# Shaping a nanobody against a DinB-like protein

## The starting design and how it sits

The starting design is a 115-residue nanobody that sits against a mostly helical surface of its target, a DinB-like domain-containing protein from Bacteroidota. All structures and binding outcomes here are computer predictions, and none has been measured experimentally.

Target sequence: MKGYLSIELLSNLKQITNSNIALVSKKCIHLGQNQLSWRSSKENWSIQEVLSHLNSYSDFYHKVFIDKIKNTKHDNAKETFVPSPLGRSAWKSMKLGRLNNIKRKFRAPKAFNPTLNTTIIEEHAVRNFINNQDQLLNILELAEQVNLKKIKIPISISKIVRLRLGDALMFVIYHNERHIQQIRNILNHPNFPKKK

Starting nanobody: QVQLQESGGGLVQAGGSLRLSCAVSGIPSSSFYQYWYRQAPGKQRELVAIILQSGKRIYADSAKGRFTISRDNTKNTVYLQMDNLKPEDTAVYYCNAFRNNKEYWGQGTQVTVSS

The two are predicted to dock like this:
């Protein structure tokens, strides 16, 4: 399996996370509720719903990341990280295509799907997202000091399946990047409301 | 009880500088995400700058290169240094803090830039 230089991998993930902060800060923070709740159709999520969905993942994964990194015995970072076959399949399915397009449709689990579970929809989704991404940058800094392979992260949909820390970080961050492209698509929709 | 109080506004000629302060009371300023907004008469309130808990700073395009947001945790104060001021910077400037899904606003401080 192809390995990654750990520091270059983490640097790339930081760059994606910084880009997400920049886009949402520039394009979303001043939007009114009419714009944040706008849906192009009954089947499509609003900006508020997309960000609430991402924030629900942050609520689960960021606590787990911090706990596992801070409590690990494996505080000896390795130069390379090799994904597991399962981990590679998971984060690869989230990556954007060459044209920054969404290649596959995925249904969110019910607990994280704002259409099926409206309790996750947040009044302050934009600000919470920016704050969660800032926390994720700190998590990536902490991850530089630990063994990305030896730390195992439980996933939100299974009590049994665990991912290597490197794979879980890639999954969460490529998932973020995918949904930020969805937000770009909403913002560029011809019918997107231009006024609050 | 959290309170924000802005100071440092006033009248300044174009090309001049001002430093706005936002004193935070009730809770340490380091526990908030902090923002400067401004509102000119008849216009919508707009973001000027953000300082995140990490210390990362984010600026609106109109502020880049001219304004600097900073925080002094020992004084529980957030600052906005404004340089090379232009008449279009004339507005009421508001300090804003956010924590635990709750938003806090100061009363605002007037900045007037004469040509």
């Amino acid at each position: 399996m192809k390995g990654y230089l750990s520091i270059e991998l983490l640097s790339n993930l930081k760059q994606i996370t910084n880009s997400n902060i920049a886009l949402v800060s520039k394009k979303c923070i001043h939007l009114g509720q009419n714009q944040l709740s706008w849906r192009s159709s009954k089947e499509n999520w609003s900006i508020q719903e997309v960000l609430s969905h991402l924030n629900s993942y942050s609520d689960f994964y960021h606590k787990v990341f911090i706990d596992k990194i801070k409590n690990t015995k494996h505080d000896n970072a390795k130069e390379t990280f090799v994904p597991s076959p399962l981990g590679r399949s998971a984060w690869k399915s989230m990556k954007l295509g060459r044209l920054n397009n969404i290649k596959r449709k995925f249904r969110a689990p019910k607990a994280f799907n704002p259409t099926l579970n409206t309790t996750i929809i947040e009044e302050h989704a934009v600000r919470n997202f920016i704050n969660n991404q800032d926390q994720l940058l700190n998590i990536l800094e902490l991850a530089e000091q630990v063994n990305l392979k030896k730390i195992k992260i439980p996933i939100s949909i299974s009590k049994i399946v665990r991912l290597r820390l490197g794979d879980a970080l890639m999954f969460v961050i490529y998932h973020n990047e995918r949904h930020i492209q969805q937000i770009r698509n909403i913002l560029n929709h011809p019918n997107f409301p231009k006024k609050k | 009880q959290v309170q924000l109080q802005e100071s440092g506004g006033g009248l300044v000629q174009a090309g001049g500088s001002l430093r706005l302060s936002c004193a935070v009371s009730g809770i340490p300023s380091s526990s908030f995400y902090q923002y400067w907004y401004r509102q000119a008469p008849g216009k919508q309130r707009e973001l000027v700058a953000i300082i995140l808990q990490s210390g990362k700073r984010i600026y609106a395009d109109s502020a880049k290169g001219r304004f600097t947001i900073s925080r002094d945790n020992t004084k529980n104060t957030v600052y906005l240094q404004m340089d090379n001021l232009k008449p279009e910077d004339t507005a009421v400037y508001y300090c804003n803090a956010f924590r635990n899904n709750k938003e806090y606003w100061g009363q605002g401080t007037q900045v007037t830039v004469s040509s």

Residues are numbered sequentially along each chain, without an antibody numbering scheme.

The binder uses all three binding loops. In CDR1, Y33 rests on target N131, and Y35 on target I29 and R127. In CDR2, L52 and S54 meet target D134. In CDR3, F98 lies across target H124, R127 and N128, while N96 and E103 make polar contacts with R127. The framework contributes too, with Y37 hydrogen bonding to target R127 and D61 pairing with target K26.

Each candidate adds one mutation to the working design, the best so far, and is compared with it.

## The contacts around target D134 and R127

We begin with K to R at position 56, in CDR2, where the lysine hydrogen bonds to target N18. This variant is predicted to gain affinity. The arginine leaves N18 and forms salt bridges with target D134 and E141, hydrogen bonds to N138 and the D134 backbone, and lies against L137. Both side chains are positive, but arginine's broad guanidinium group can engage several acceptors at once, which probably suits this acidic stretch of helix. R56 joins the working design.

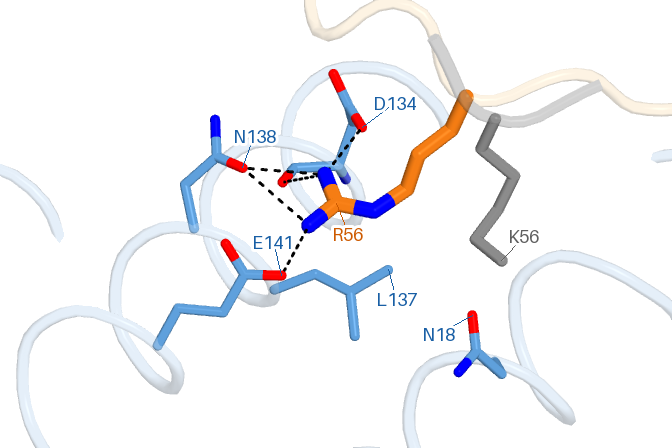
K to R at position 56, with the old side chain gray, the new one orange, and target N18, D134, L137, N138 and E141 blue. Throughout, dashed lines are the polar contacts of just the one model drawn; only those that persist from model to model count as bonds in the text.

Next comes E to D at position 103, in CDR3. The glutamate lies along target R127 and forms a salt bridge with it. The mutation yields a binder expected to grip the target less firmly than the working design. Aspartate keeps the salt bridge but loses the packing, and binder Y37 loses its hydrogen bond to R127. The charge is unchanged, so glutamate's extra length seems to matter. E103 stays.

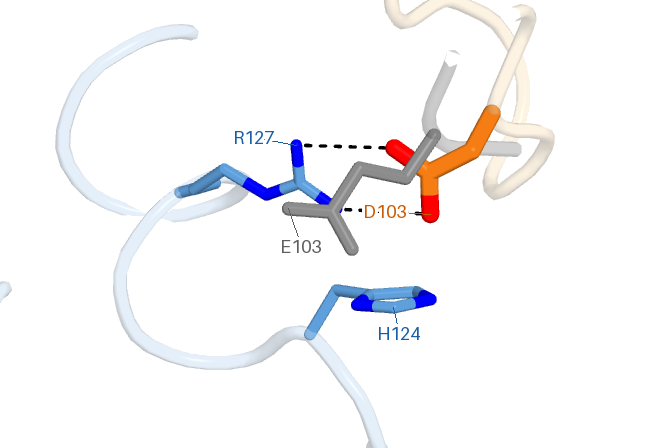
E to D at position 103, with target H124 and R127.

Back in CDR2, a candidate changes S to N at position 54. The serine hydrogen bonds to target D134 through both its backbone and its side chain. In modelled binding, this is a large step backward. Asparagine still bonds to D134, packs against it and reaches target N138. However, binder R56 loses its hydrogen bonds to N138 and the D134 backbone, and binder Y37 loses its bond to target R127. The larger side chain may be intruding on the arginine's partners, so a residue can gain contacts at its neighbours' expense. S54 stays.

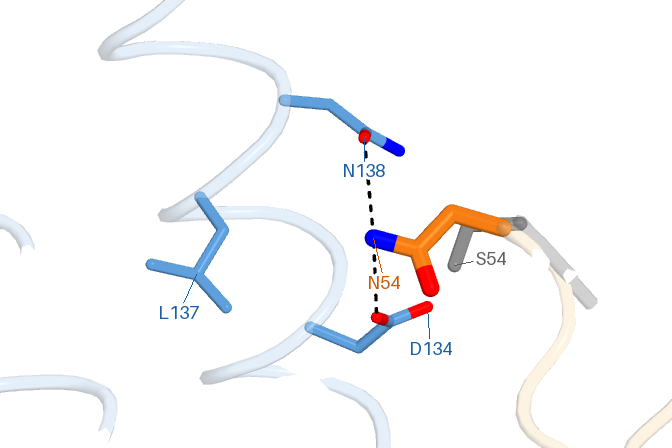
S to N at position 54, with target D134, L137 and N138.

## CDR1 and CDR2 along the target helix

In CDR1, we change Y to N at position 33, where the tyrosine rests on target N131. The variant keeps roughly the same predicted affinity. Asparagine only grazes N131, which suggests that the ring's packing contributes little. With no clear gain, the working design keeps Y33.

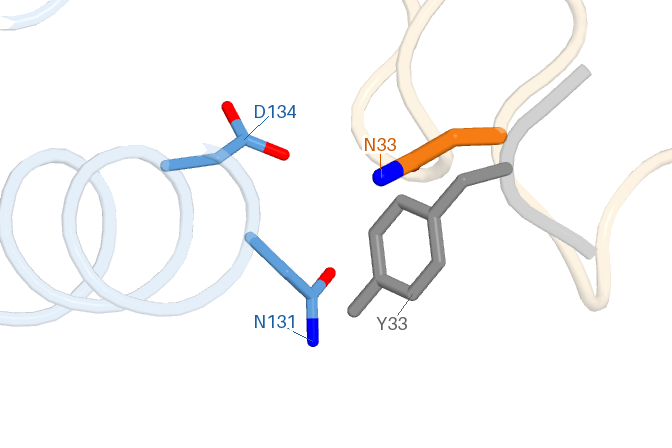
Y to N at position 33, with target N131 and D134.

The next mutation is S to K at position 54, again replacing the serine that bonds to target D134. The resulting binder is predicted to hold the target far less firmly. Despite its complementary charge, lysine makes no salt bridge with D134. It settles against target N138, and the serine's hydrogen bonds disappear. Binder R56 again loses its bonds to N138 and the D134 backbone, and binder L52 leaves target I130. Together with the asparagine result, this points to a site that needs a small side chain. S54 is retained.

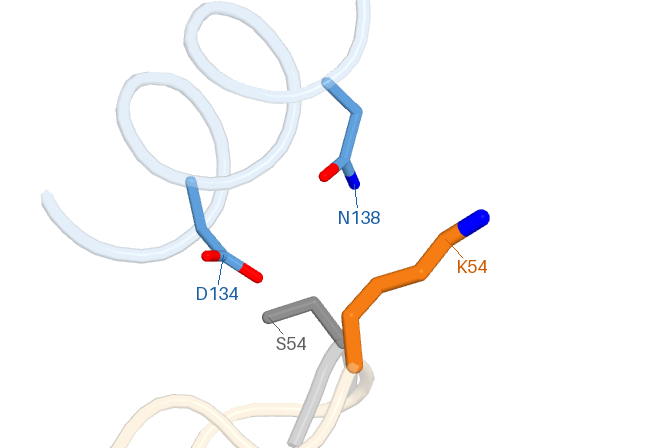
S to K at position 54, with target D134 and N138.

Now consider Y to R at position 35, a CDR1 tyrosine that lies against target R127. For computed binding, this is a major setback. The model cannot place the binder with confidence, so there are no new contacts to interpret. One plausible cause is that a positive charge replaces an aromatic ring right beside the positive R127. Y35 remains.

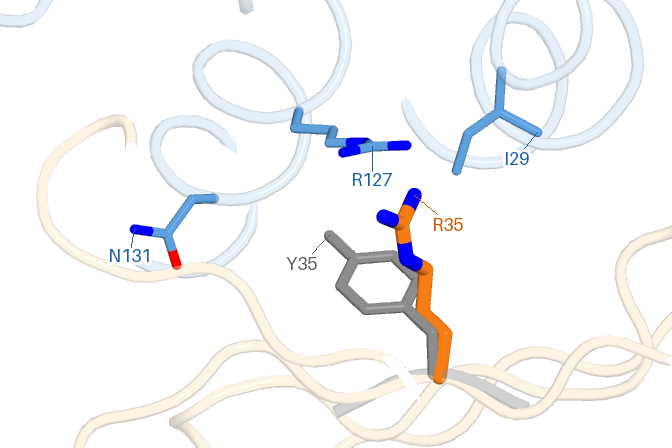
Y to R at position 35, with target I29, R127 and N131.

Another candidate changes Y to R at position 33, replacing the ring that rests on target N131. This variant suffers a large predicted loss of affinity. Arginine both packs against N131 and hydrogen bonds to it, while binder F98 loses contact with target N128. Those changes hardly account for the size of the loss, though a long, positive side chain near target R127 may be unfavourable. The mutation is dropped.

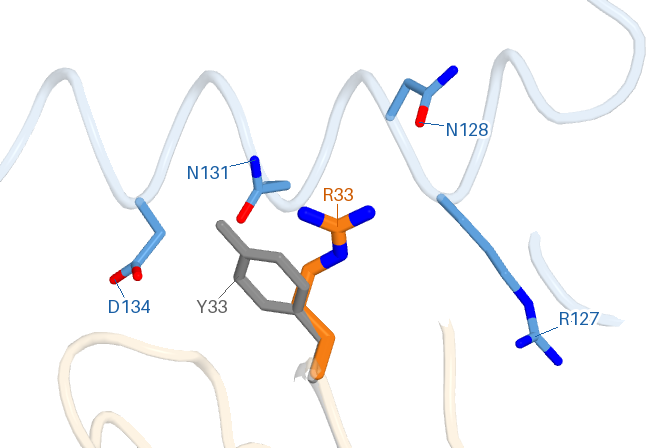
Y to R at position 33, with target R127, N128, N131 and D134.

At the same site, Y to S at position 33 again removes the ring from target N131. It yields a binder expected to grip more firmly than the working design. Serine hydrogen bonds to N131, and the rest of the interface holds. Asparagine made no such bond, and arginine made one while bringing bulk and charge, so the benefit probably comes from a compact, neutral group that bonds without disturbing anything. The working design now carries S33 and R56.

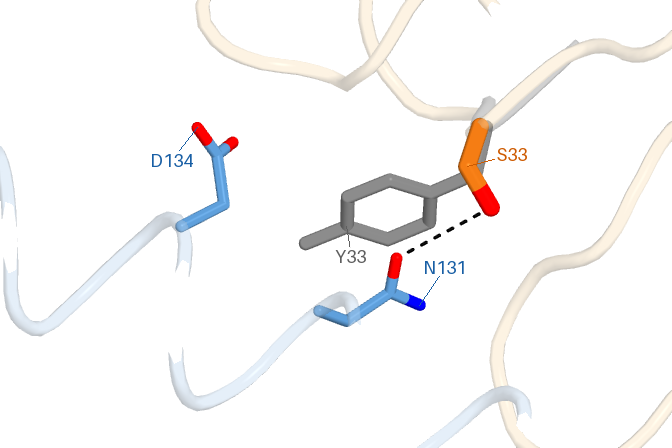
Y to S at position 33, with target N131 and D134.

In CDR2, the next candidate changes L to I at position 52. The leucine packs against target I130 and D134. In predicted binding, this is a long step backward. Isoleucine still touches D134 but misses I130, and binder S54 loses its backbone hydrogen bond to D134. Farther away, binder E103 shifts its packing from target R127 to H124. Isoleucine branches closer to the backbone than leucine, which may shorten its reach and unsettle the loop. L52 is kept.

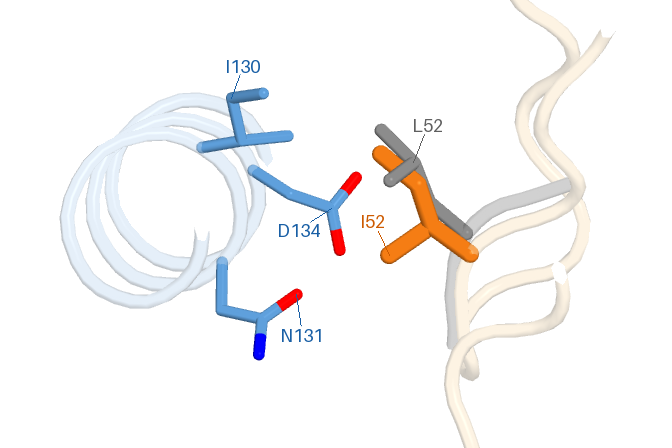
L to I at position 52, with target I130, N131 and D134.

## CDR3 over target H124 and N128

Here we change N to S at position 101. The asparagine hydrogen bonds to target N128 and, through its backbone, to target H124. The variant's predicted affinity is essentially unchanged. Serine keeps the bond to N128 but loses the one to H124, and binder I58 picks up contact with target S25. The backbone bond to H124 appears dispensable. N101 stays in the working design.

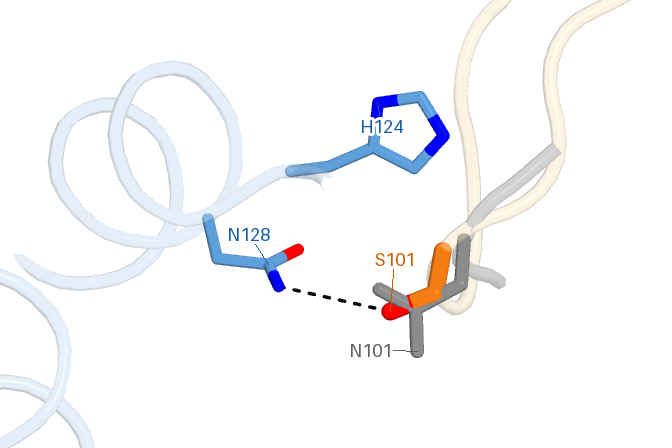
N to S at position 101, with target H124 and N128.

The following mutation is F to V at position 98, whose ring spans target H124, R127 and N128. This binder is modelled as holding the target less firmly. Valine touches H124 and R127 but falls short of N128. Binder N101 also loses its bond to N128, and binder E103 stops packing against R127. The broad ring probably covers this patch and supports the residues around it. F98 remains.

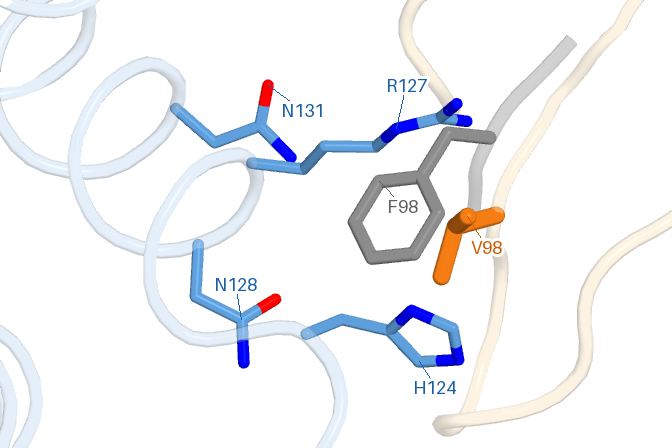
F to V at position 98, with target H124, R127, N128 and N131.

Then comes N to K at position 100, where the asparagine has no lasting contact with the target. In computed binding, this is neither a clear gain nor a clear loss. Lysine forms salt bridges with target D59 and E122 and lies against N128. Meanwhile, binder Y35 leaves target I29, and binder Y37 and N101 lose their bonds to target R127 and N128, respectively. The gains and losses may simply cancel, and the mutation is not carried forward.

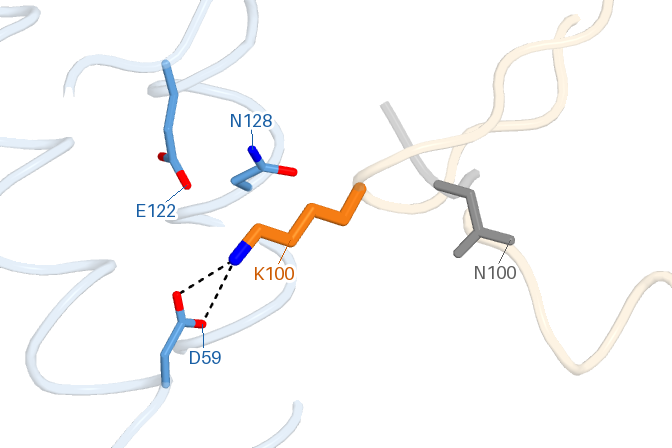
N to K at position 100, with target D59, E122 and N128.

With N to D at position 101, we return to the asparagine that bonds to target H124 and N128. The variant keeps about the same predicted affinity. Aspartate bonds to N128 and the H124 backbone and packs against H124, but it sits near the like-charged target E123. Repulsion may offset any benefit. All three residues tested here preserve the N128 bond, which could explain the tolerance. N101 stays.

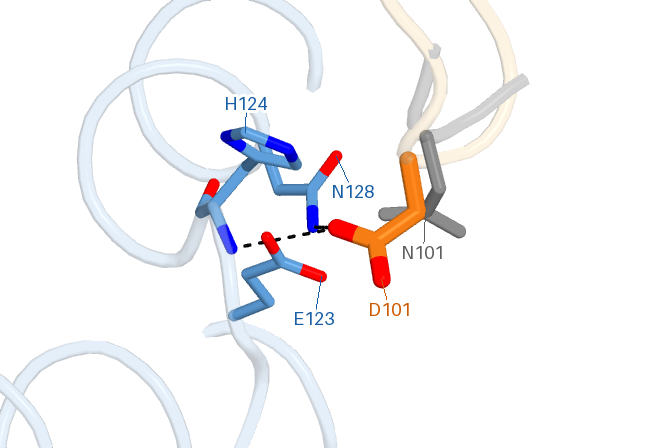
N to D at position 101, with target E123, H124 and N128.

## CDR2 and the helices it faces

The next candidate changes R to S at position 56, replacing the arginine that engages target D134, L137, N138 and E141. It yields a binder expected to grip less firmly. Serine merely brushes D134, and binder I58 moves from target I21 to S25. A short, neutral side chain cannot supply the salt bridges, which likely explains the loss. R56 is retained.

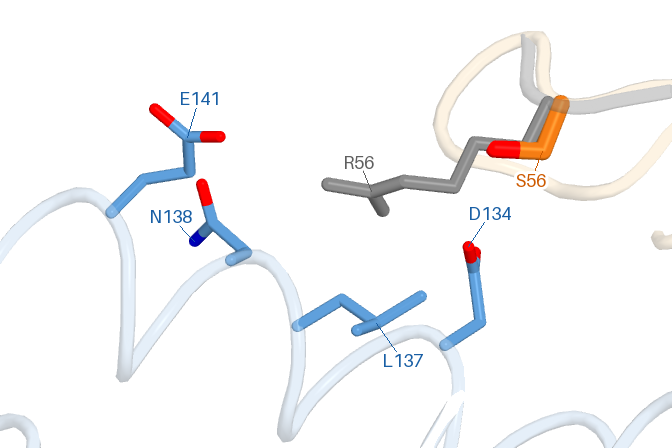
R to S at position 56, with target D134, L137, N138 and E141.

Nearby, we change I to W at position 50, where the isoleucine makes only glancing contact with target S25 and I29. In predicted binding, this is a step backward. Tryptophan does pack against S25, but binder Y35 leaves target I29, and binder Y37 and R56 lose their bonds to target R127 and the D134 backbone, respectively. The large ring probably needs more room than the gap offers. I50 stays.

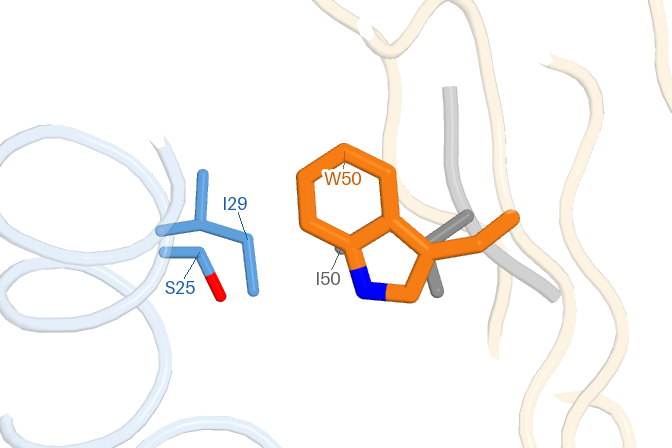
I to W at position 50, with target S25 and I29.

R to G at position 56 removes the side chain that reaches target D134, L137, N138 and E141. This variant is predicted to lose a great deal of affinity. Glycine makes no sustained contact. Although binder Q53 gains a backbone bond to D134, binder L47 and L52 come away from target I29 and I130. Glycine may loosen the loop as well as forfeit the salt bridges, which would explain why it fares worse than serine. R56 remains.

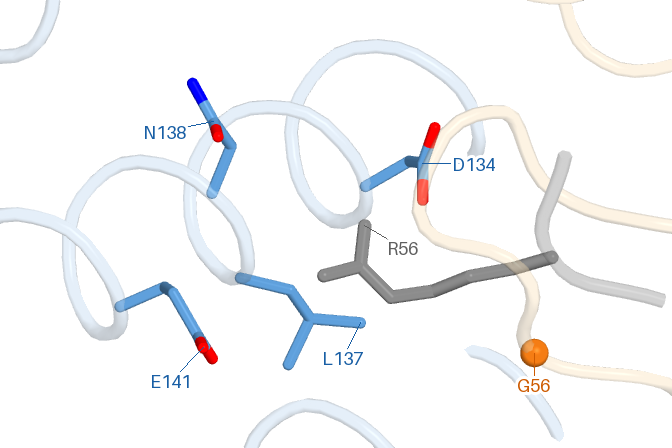
R to G at position 56, with target D134, L137, N138 and E141.

## The interface as a whole

The best design carries two mutations, K to R at position 56 and Y to S at position 33. It is predicted to bind far better than the starting design, and its interface is modelled with confidence.

Final nanobody: QVQLQESGGGLVQAGGSLRLSCAVSGIPSSSFSQYWYRQAPGKQRELVAIILQSGRRIYADSAKGRFTISRDNTKNTVYLQMDNLKPEDTAVYYCNAFRNNKEYWGQGTQVTVSS

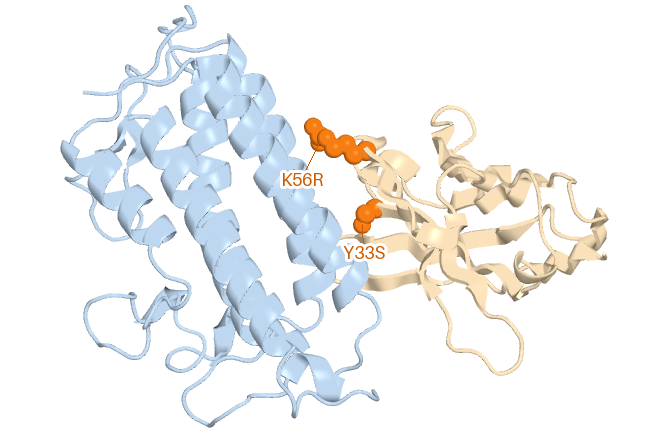
The whole final complex, with the target pale blue, the binder pale orange and the side chains that differ from the start as orange spheres.

The predictions favor a binder anchored around target D134 and R127. Near D134, they favor arginine at binder position 56 to reach both D134 and E141, a small serine at 54 to hydrogen bond closely, and leucine at 52 to reach target I130. Around R127, they favor aromatic rings at binder positions 35 and 98 and the full length of glutamate at 103. Between these patches, a compact serine at 33 suits target N131. Binder positions 100 and 101 tolerate the changes tested.

The predictions argue against arginine at 33 or 35, extra bulk at 50 or 54, isoleucine at 52, and shorter side chains at 56, 98 or 103. Above all, they favor new contacts that leave the existing network around D134 and R127 intact.